Editing a nanobody against a Stentor glutaredoxin domain

An isoleucine on a glutamate-rich helix marked the middle of the binding site on the target, a glutaredoxin domain-containing protein from Stentor coeruleus.

Target sequence: MGCSCSGERGCEEPKDLTEPLFTEIVNSQIEEHEILLYTLAECEKCKKAKNILKQSGVEFEYFDLDKLQDDKKILYTLQKMTNYRKAPYFFYKGTYKGGLHDLEGLIQHGFIK

Starting nanobody: EVQLVESGGGLVQAGGSLRLFCAASGFTSDGLLWAWLRQAPGKRREWVALITRSGTTKYADSVKDRFTISRDNAKNTVSLQMNSLKPEDTAIYFCARATDGMQLLWGQGTQVTVSS

Residues are numbered sequentially along each chain, not by an antibody convention. The central isoleucine, target I25, lay against nanobody L33 in CDR1 and A98 and M102 in CDR3. CDR2 faced target E24 and E32, while framework residues covered target L17, T18, P20 and L21.

Every interface described here was generated by a model, and every effect on binding was predicted from those structures rather than measured. Each round edited the baseline, meaning the best design so far, and was compared with it.

Round 1. S54R in CDR2 was paired with A98V in CDR3. S54 had no lasting contact with the target, and A98 rested on target I25. Predicted affinity increased, and both edits entered the baseline. R54 formed salt bridges with target E31 and E32 and a hydrogen bond to the E31 backbone, while V98 stayed on I25, now joined by binder L32. Charge pairing and fuller nonpolar packing were both plausible causes, but their contributions could not be separated.

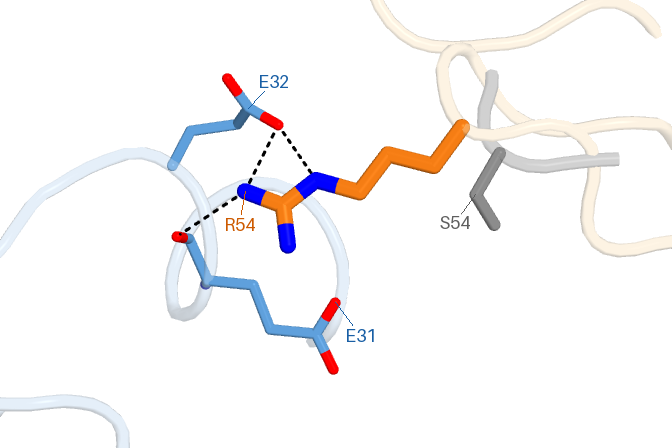
The S54R edit beside target E31 and E32, with the old side chain in gray, the new one in orange and target residues in blue. The close-ups each come from a single predicted structure, whose polar contacts are dashed; the text follows the consensus of the predictions, so the two can differ.

Round 2. L33G removed a CDR1 side chain that lay against target E24 and I25. The edit was predicted to impair binding and was dropped. G33 made no stable contact, and neighboring L32 lost target I25 and S28, although new contacts appeared elsewhere. The leucine probably supplied both a cover for the helix and support for the loop's shape.

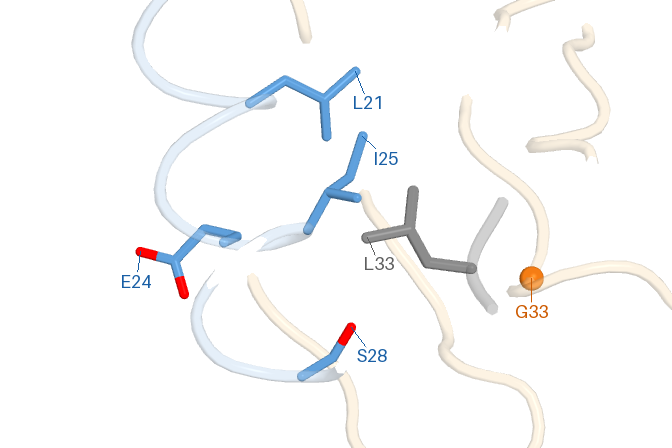
The L33G edit with target L21, E24, I25 and S28.

Round 3. G101D placed an acid in CDR3, where the glycine had only grazed target Q29, F63 and L68. Predicted affinity was essentially unchanged, so the baseline kept G101. The aspartate merely brushed F63 and L68, which suggested that it had room but no useful partner for its charge.

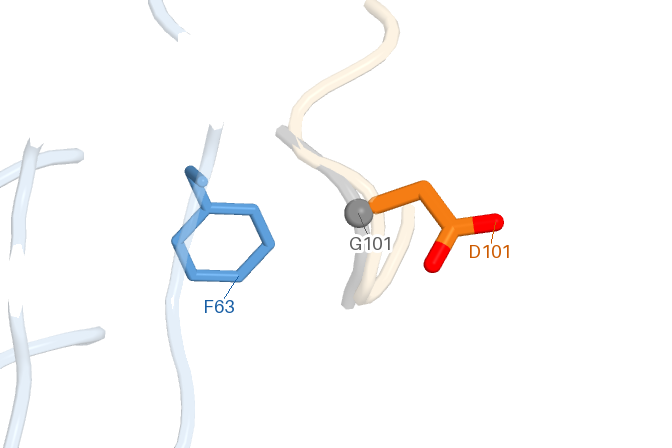
The G101D edit near target F63.

Round 4. Q103E exchanged an amide for an acid at a CDR3 position in faint contact with target Q69. The edit was computed to be about neutral and was not kept. E103 remained at the fringe of Q69, while binder A35 lost target L21 and binder M102 lost target L68. This side chain seemed too peripheral for the added charge to matter.

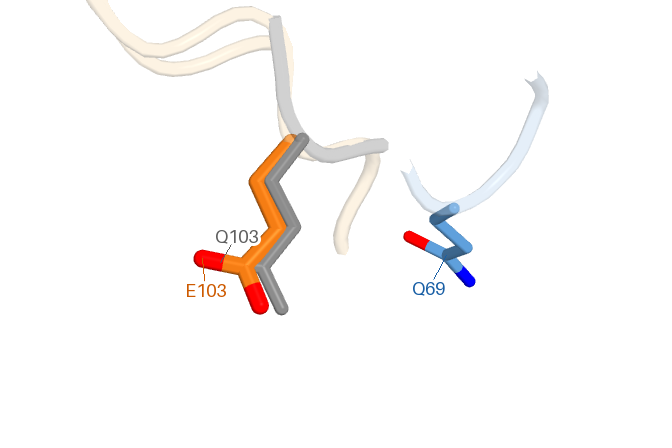
The Q103E edit near target Q69.

Round 5. T99L replaced a CDR3 threonine that scarcely reached target Q29. Predicted affinity held roughly steady, and T99 stayed. The leucine found no regular partner on the target, so its extra nonpolar surface presumably went unused. Some packing lapsed elsewhere, including binder L32 on target I25, without an evident cost.

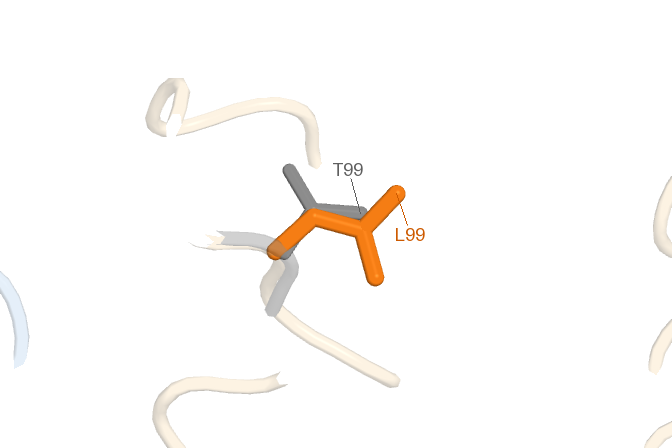
The T99L edit, with no target residue close enough to be drawn.

Round 6. M102R changed the CDR3 residue nestled among target I25, Q29, Y38, F63, L68 and I74. Predicted affinity fell sharply, and the baseline stood. Of those partners, arginine retained only F63. The pocket was mostly nonpolar and probably could not repay the cost of stripping water from a charged group, however acidic the nearby helix was.

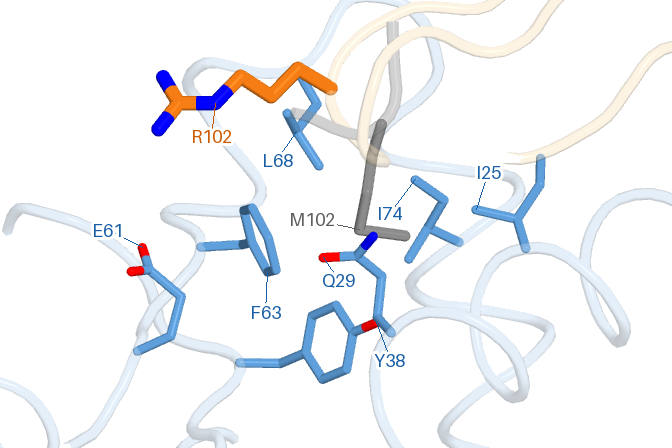
The M102R edit among target I25, Q29, Y38, E61, F63, L68 and I74.

Round 7. K58A in CDR2 came with V98K in CDR3. K58 had formed a salt bridge with target E24, and V98 had leaned on target I25. The pair was computed to be strongly unfavorable and was discarded. The complex could not be modelled reliably, leaving the new contacts unknown. Losing a salt bridge and pressing a charge against isoleucine were each reasonable suspects.

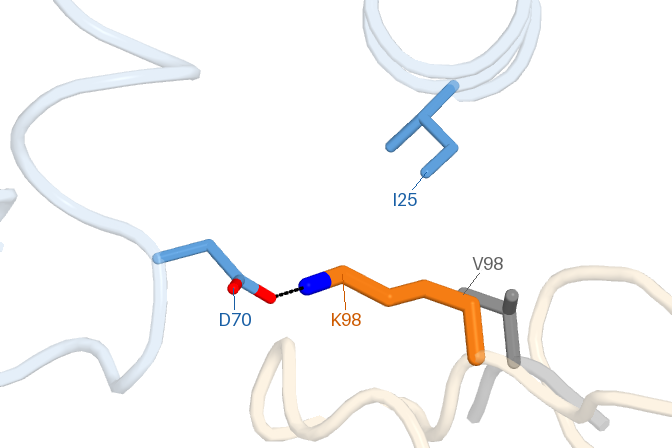
The V98K edit with target I25 and D70.

Round 8. L104I shifted the branch point of a CDR3 side chain that sat on target L21 and F22. The modelled interface improved, and I104 joined the baseline. Isoleucine kept F22, traded L21 for I25, and made a backbone hydrogen bond with target Q69. Since the two side chains are the same size, the gain likely came from shape and from how the backbone settled.

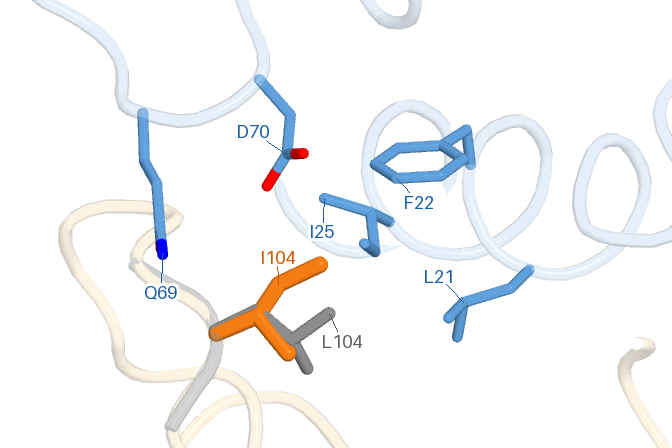
The L104I edit with target L21, F22, I25, Q69 and D70.

Round 9. R53Y and K58N together replaced CDR2 residues that formed salt bridges with target E32 and E24, respectively. Predicted affinity decreased greatly, so neither was retained. Y53 and N58 hardly reached those glutamates, and binder I104 slipped off target I25. Neutral side chains apparently could not replace the charge pairs, though this round did not apportion the loss.

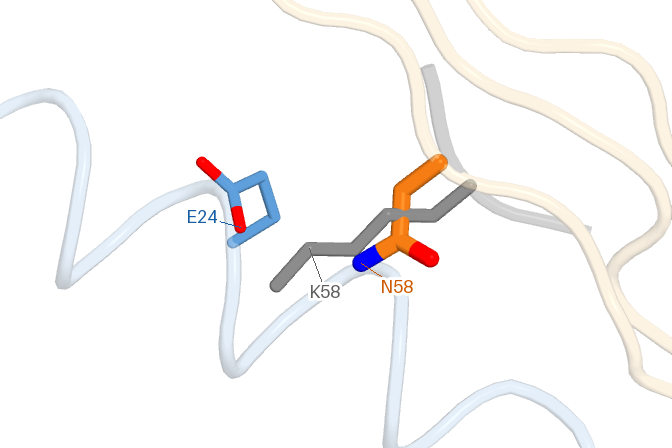
The K58N edit beside target E24.

Round 10. L33P put proline in place of the CDR1 leucine covering target E24 and I25. The modelled interface deteriorated, and L33 remained. Proline touched E24 and S28 but missed I25. Binder L32 lost target S28 and Q29, and binder R54 lost its salt bridge to E32, although R53 gained hydrogen bonds. As with glycine, the likely cost was less contact with I25 and a disturbed loop.

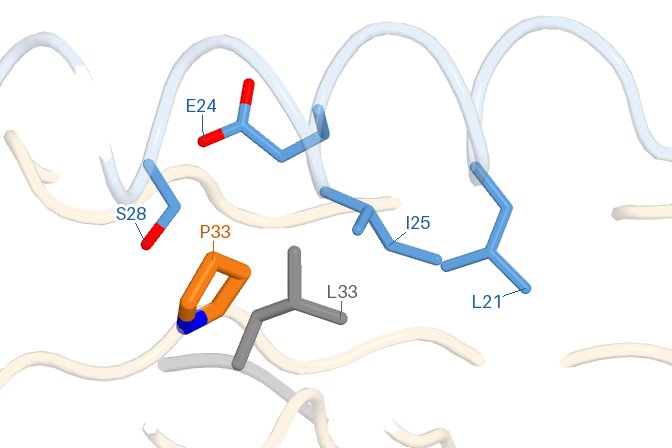
The L33P edit with target L21, E24, I25 and S28.

Round 11. R53S shortened the CDR2 residue paired with target E32. Predicted affinity fell, and the arginine was kept. Serine made only glancing contact with E32, and no other contacts changed. This single edit gave more direct evidence than round 9 that the salt bridge from position 53 contributed.

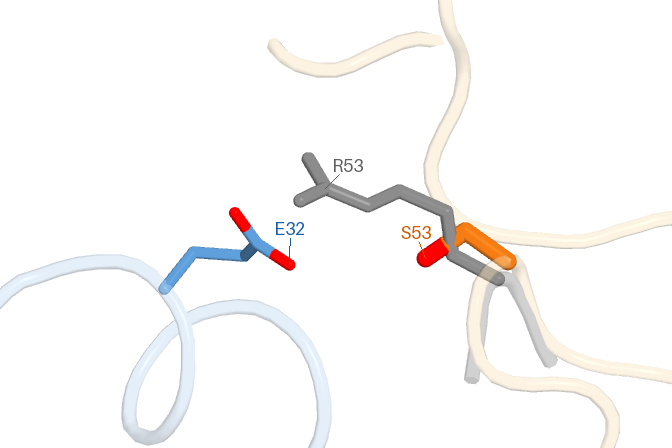
The R53S edit beside target E32.

Round 12. L32Y introduced an aromatic ring into CDR1, where leucine had lain across target I25, S28 and Q29. It was predicted to impair binding severely and was set aside. Tyrosine kept S28 and Q29 and reached E32 but left I25, and the backbone hydrogen bond between binder D100 and target Q29 disappeared. The ring was probably too bulky to sit as leucine had.

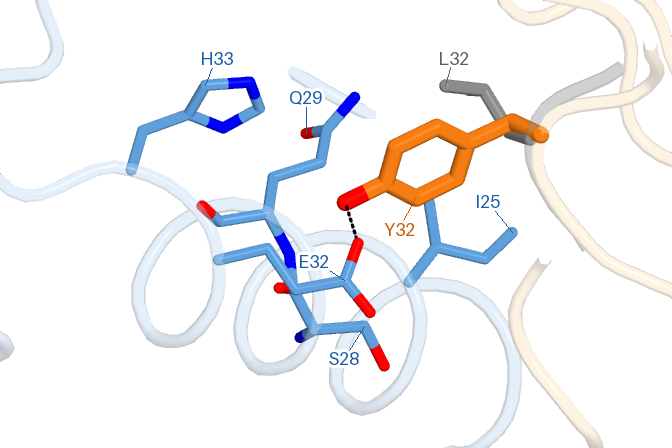
The L32Y edit with target I25, S28, Q29, E32 and H33, with the old binder laid onto the new pose.

Round 13. I104P altered the CDR3 residue that touched target F22 and I25 and made a backbone hydrogen bond with Q69. The modelled interface deteriorated markedly, leaving the baseline as it was. Proline held only F22, and binder D100 and M102 both lost their contacts with target Q29. Proline has no backbone NH and restricts the chain's angles, which could explain both the missing bond and the changes along the loop.

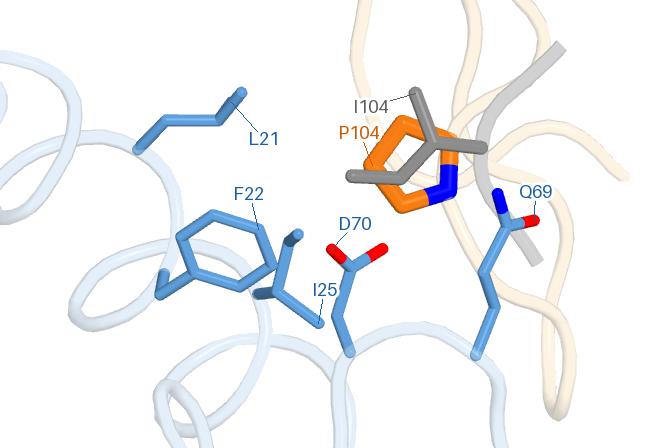
The I104P edit with target L21, F22, I25, Q69 and D70.

Round 14. V98F and M102F added two rings to CDR3. V98 had contacted target I25, and M102 had occupied the pocket running from I25 and Q29 to Y38, F63, L68 and I74. Predicted affinity fell steeply, and both edits were dropped. Each phenylalanine kept its predecessor's partners, so the contacts explained little, although binder I104 lost target I25 and binder T52 lost target E24. Crowding was possible, but neither ring could be singled out.

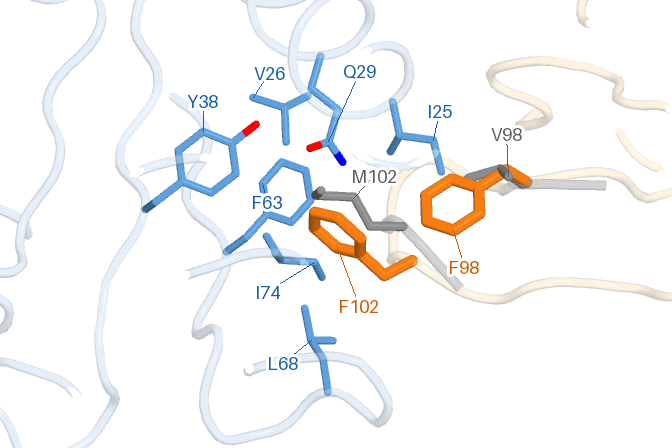
The M102F and V98F edits among target I25, V26, Q29, Y38, F63, L68 and I74.

Round 15. I104W enlarged the CDR3 residue that engaged target F22, I25 and Q69. The edit was computed to be unfavorable, and I104 stayed. Tryptophan spread over L21, F22 and I25 and formed a hydrogen bond with target D70, giving up the one to Q69. Meanwhile, binder W47 lost its backbone bond to target L17, and binder M102 lost target Y38 and F63. The large ring seemed to gain local contacts by displacing other parts of the interface.

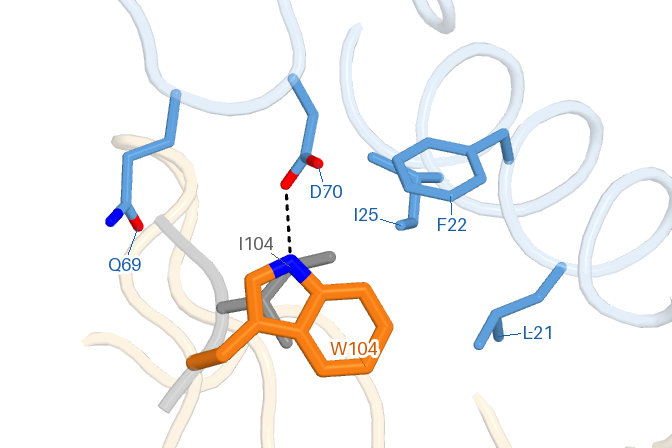
The I104W edit with target L21, F22, I25, Q69 and D70.

Round 16. L32A trimmed the CDR1 leucine spanning target I25, S28 and Q29. Predicted affinity decreased, and the edit was not carried forward. Alanine only skimmed S28. Taken with the tyrosine result, this suggested that position 32 needed enough length to reach I25 without the bulk of a ring.

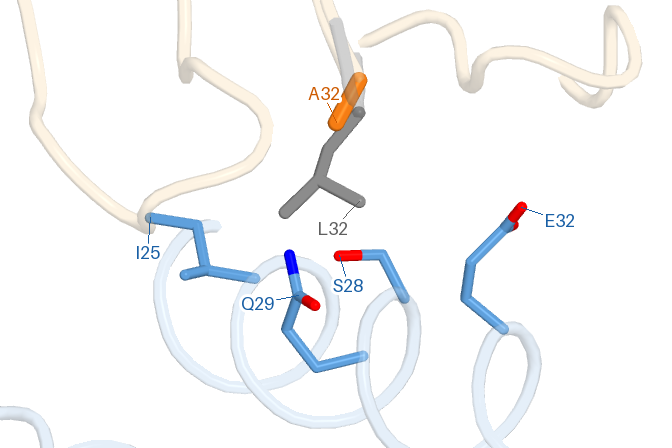
The L32A edit with target I25, S28, Q29 and E32.

Round 17. M102H replaced the CDR3 methionine surrounded by target I25, Q29, Y38, F63, L68 and I74. Predicted affinity rose, and H102 became part of the baseline. Histidine gave up I25, kept the other partners and added a hydrogen bond to Y38. Binder R53 and R54 also settled against target E32 and E31, respectively. A compact, largely uncharged ring probably suited the pocket better than arginine had, while offering a polar bond that phenylalanine could not.

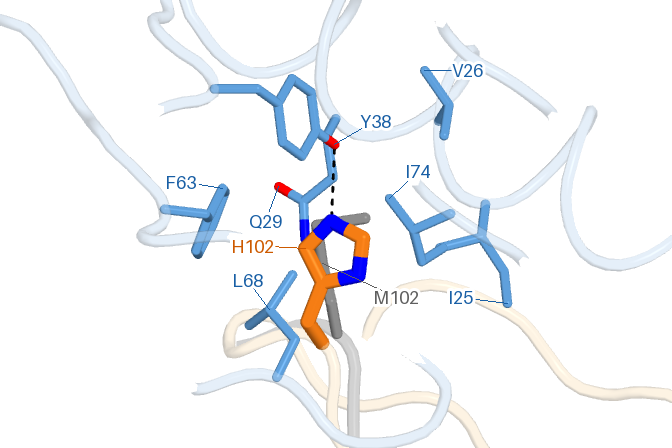
The M102H edit among target I25, V26, Q29, Y38, F63, L68 and I74.

Round 18. T99I changed the CDR3 threonine at the edge of target Q29. The edit was predicted to impair binding, so T99 was retained. Isoleucine made no persistent target contact. Binder L32 moved from target I25 and Q29 to E32, and binder R54 lost its salt bridge with E32. An indirect effect on loop positions was plausible, but the contacts did not clearly explain why leucine had been tolerated here on an earlier baseline.

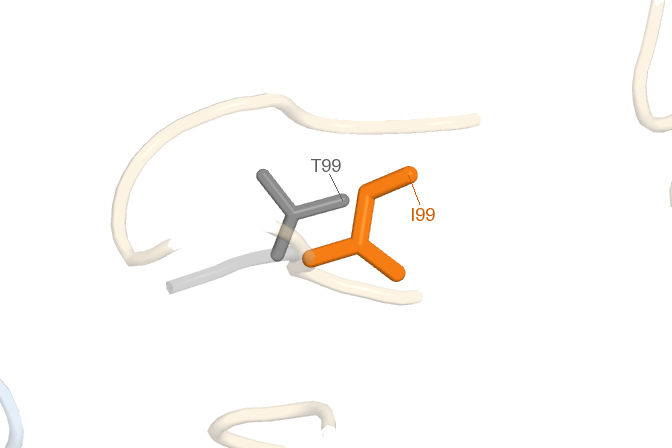
The T99I edit, with no target residue close enough to be drawn.

The best design was the baseline from round 17, carrying S54R, A98V, M102H and L104I. Its predicted binding was far better than that of the starting nanobody, and its interface was modelled with moderate confidence.

Final nanobody: EVQLVESGGGLVQAGGSLRLFCAASGFTSDGLLWAWLRQAPGKRREWVALITRRGTTKYADSVKDRFTISRDNAKNTVSLQMNSLKPEDTAIYFCARVTDGHQILWGQGTQVTVSS

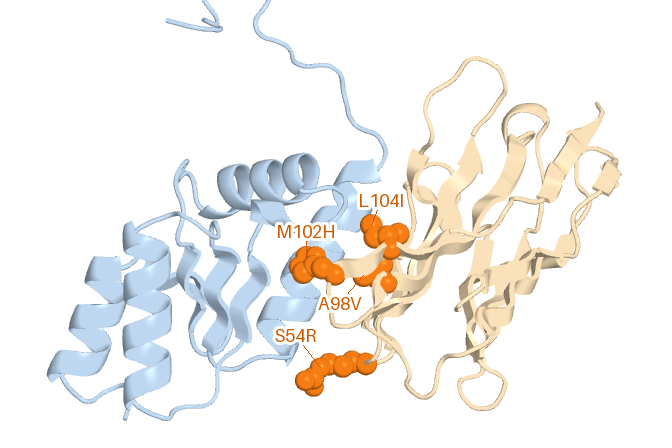
The whole final complex, with the target in pale blue, the binder in pale orange and the side chains that differ from the start as orange spheres.

The predictions favored a binder that surrounded target I25 with modestly sized aliphatic side chains: leucine at positions 32 and 33, isoleucine at 104 and valine at 98, although the valine was never tested alone. At binder position 102 they favored histidine, which could fill the mostly nonpolar pocket and bond to target Y38. Along the acidic side of the helix they favored positive charges, with binder R53, R54 and K58 facing target E32, E31 and E24, and the evidence was most direct for R53. Binder L37, E46, W47 and L50 covered the stretch from target L17 to E24, and D100 made a backbone bond with target Q29, but none of these was varied.

The edits tried at binder positions 99, 101 and 103 offered no predicted gain. The predictions argued against arginine in the pocket, phenylalanines at 98 and 102 together, large rings at 32 or 104, proline at 33 or 104, shrinking the CDR1 leucines, and removing the positive charges of CDR2.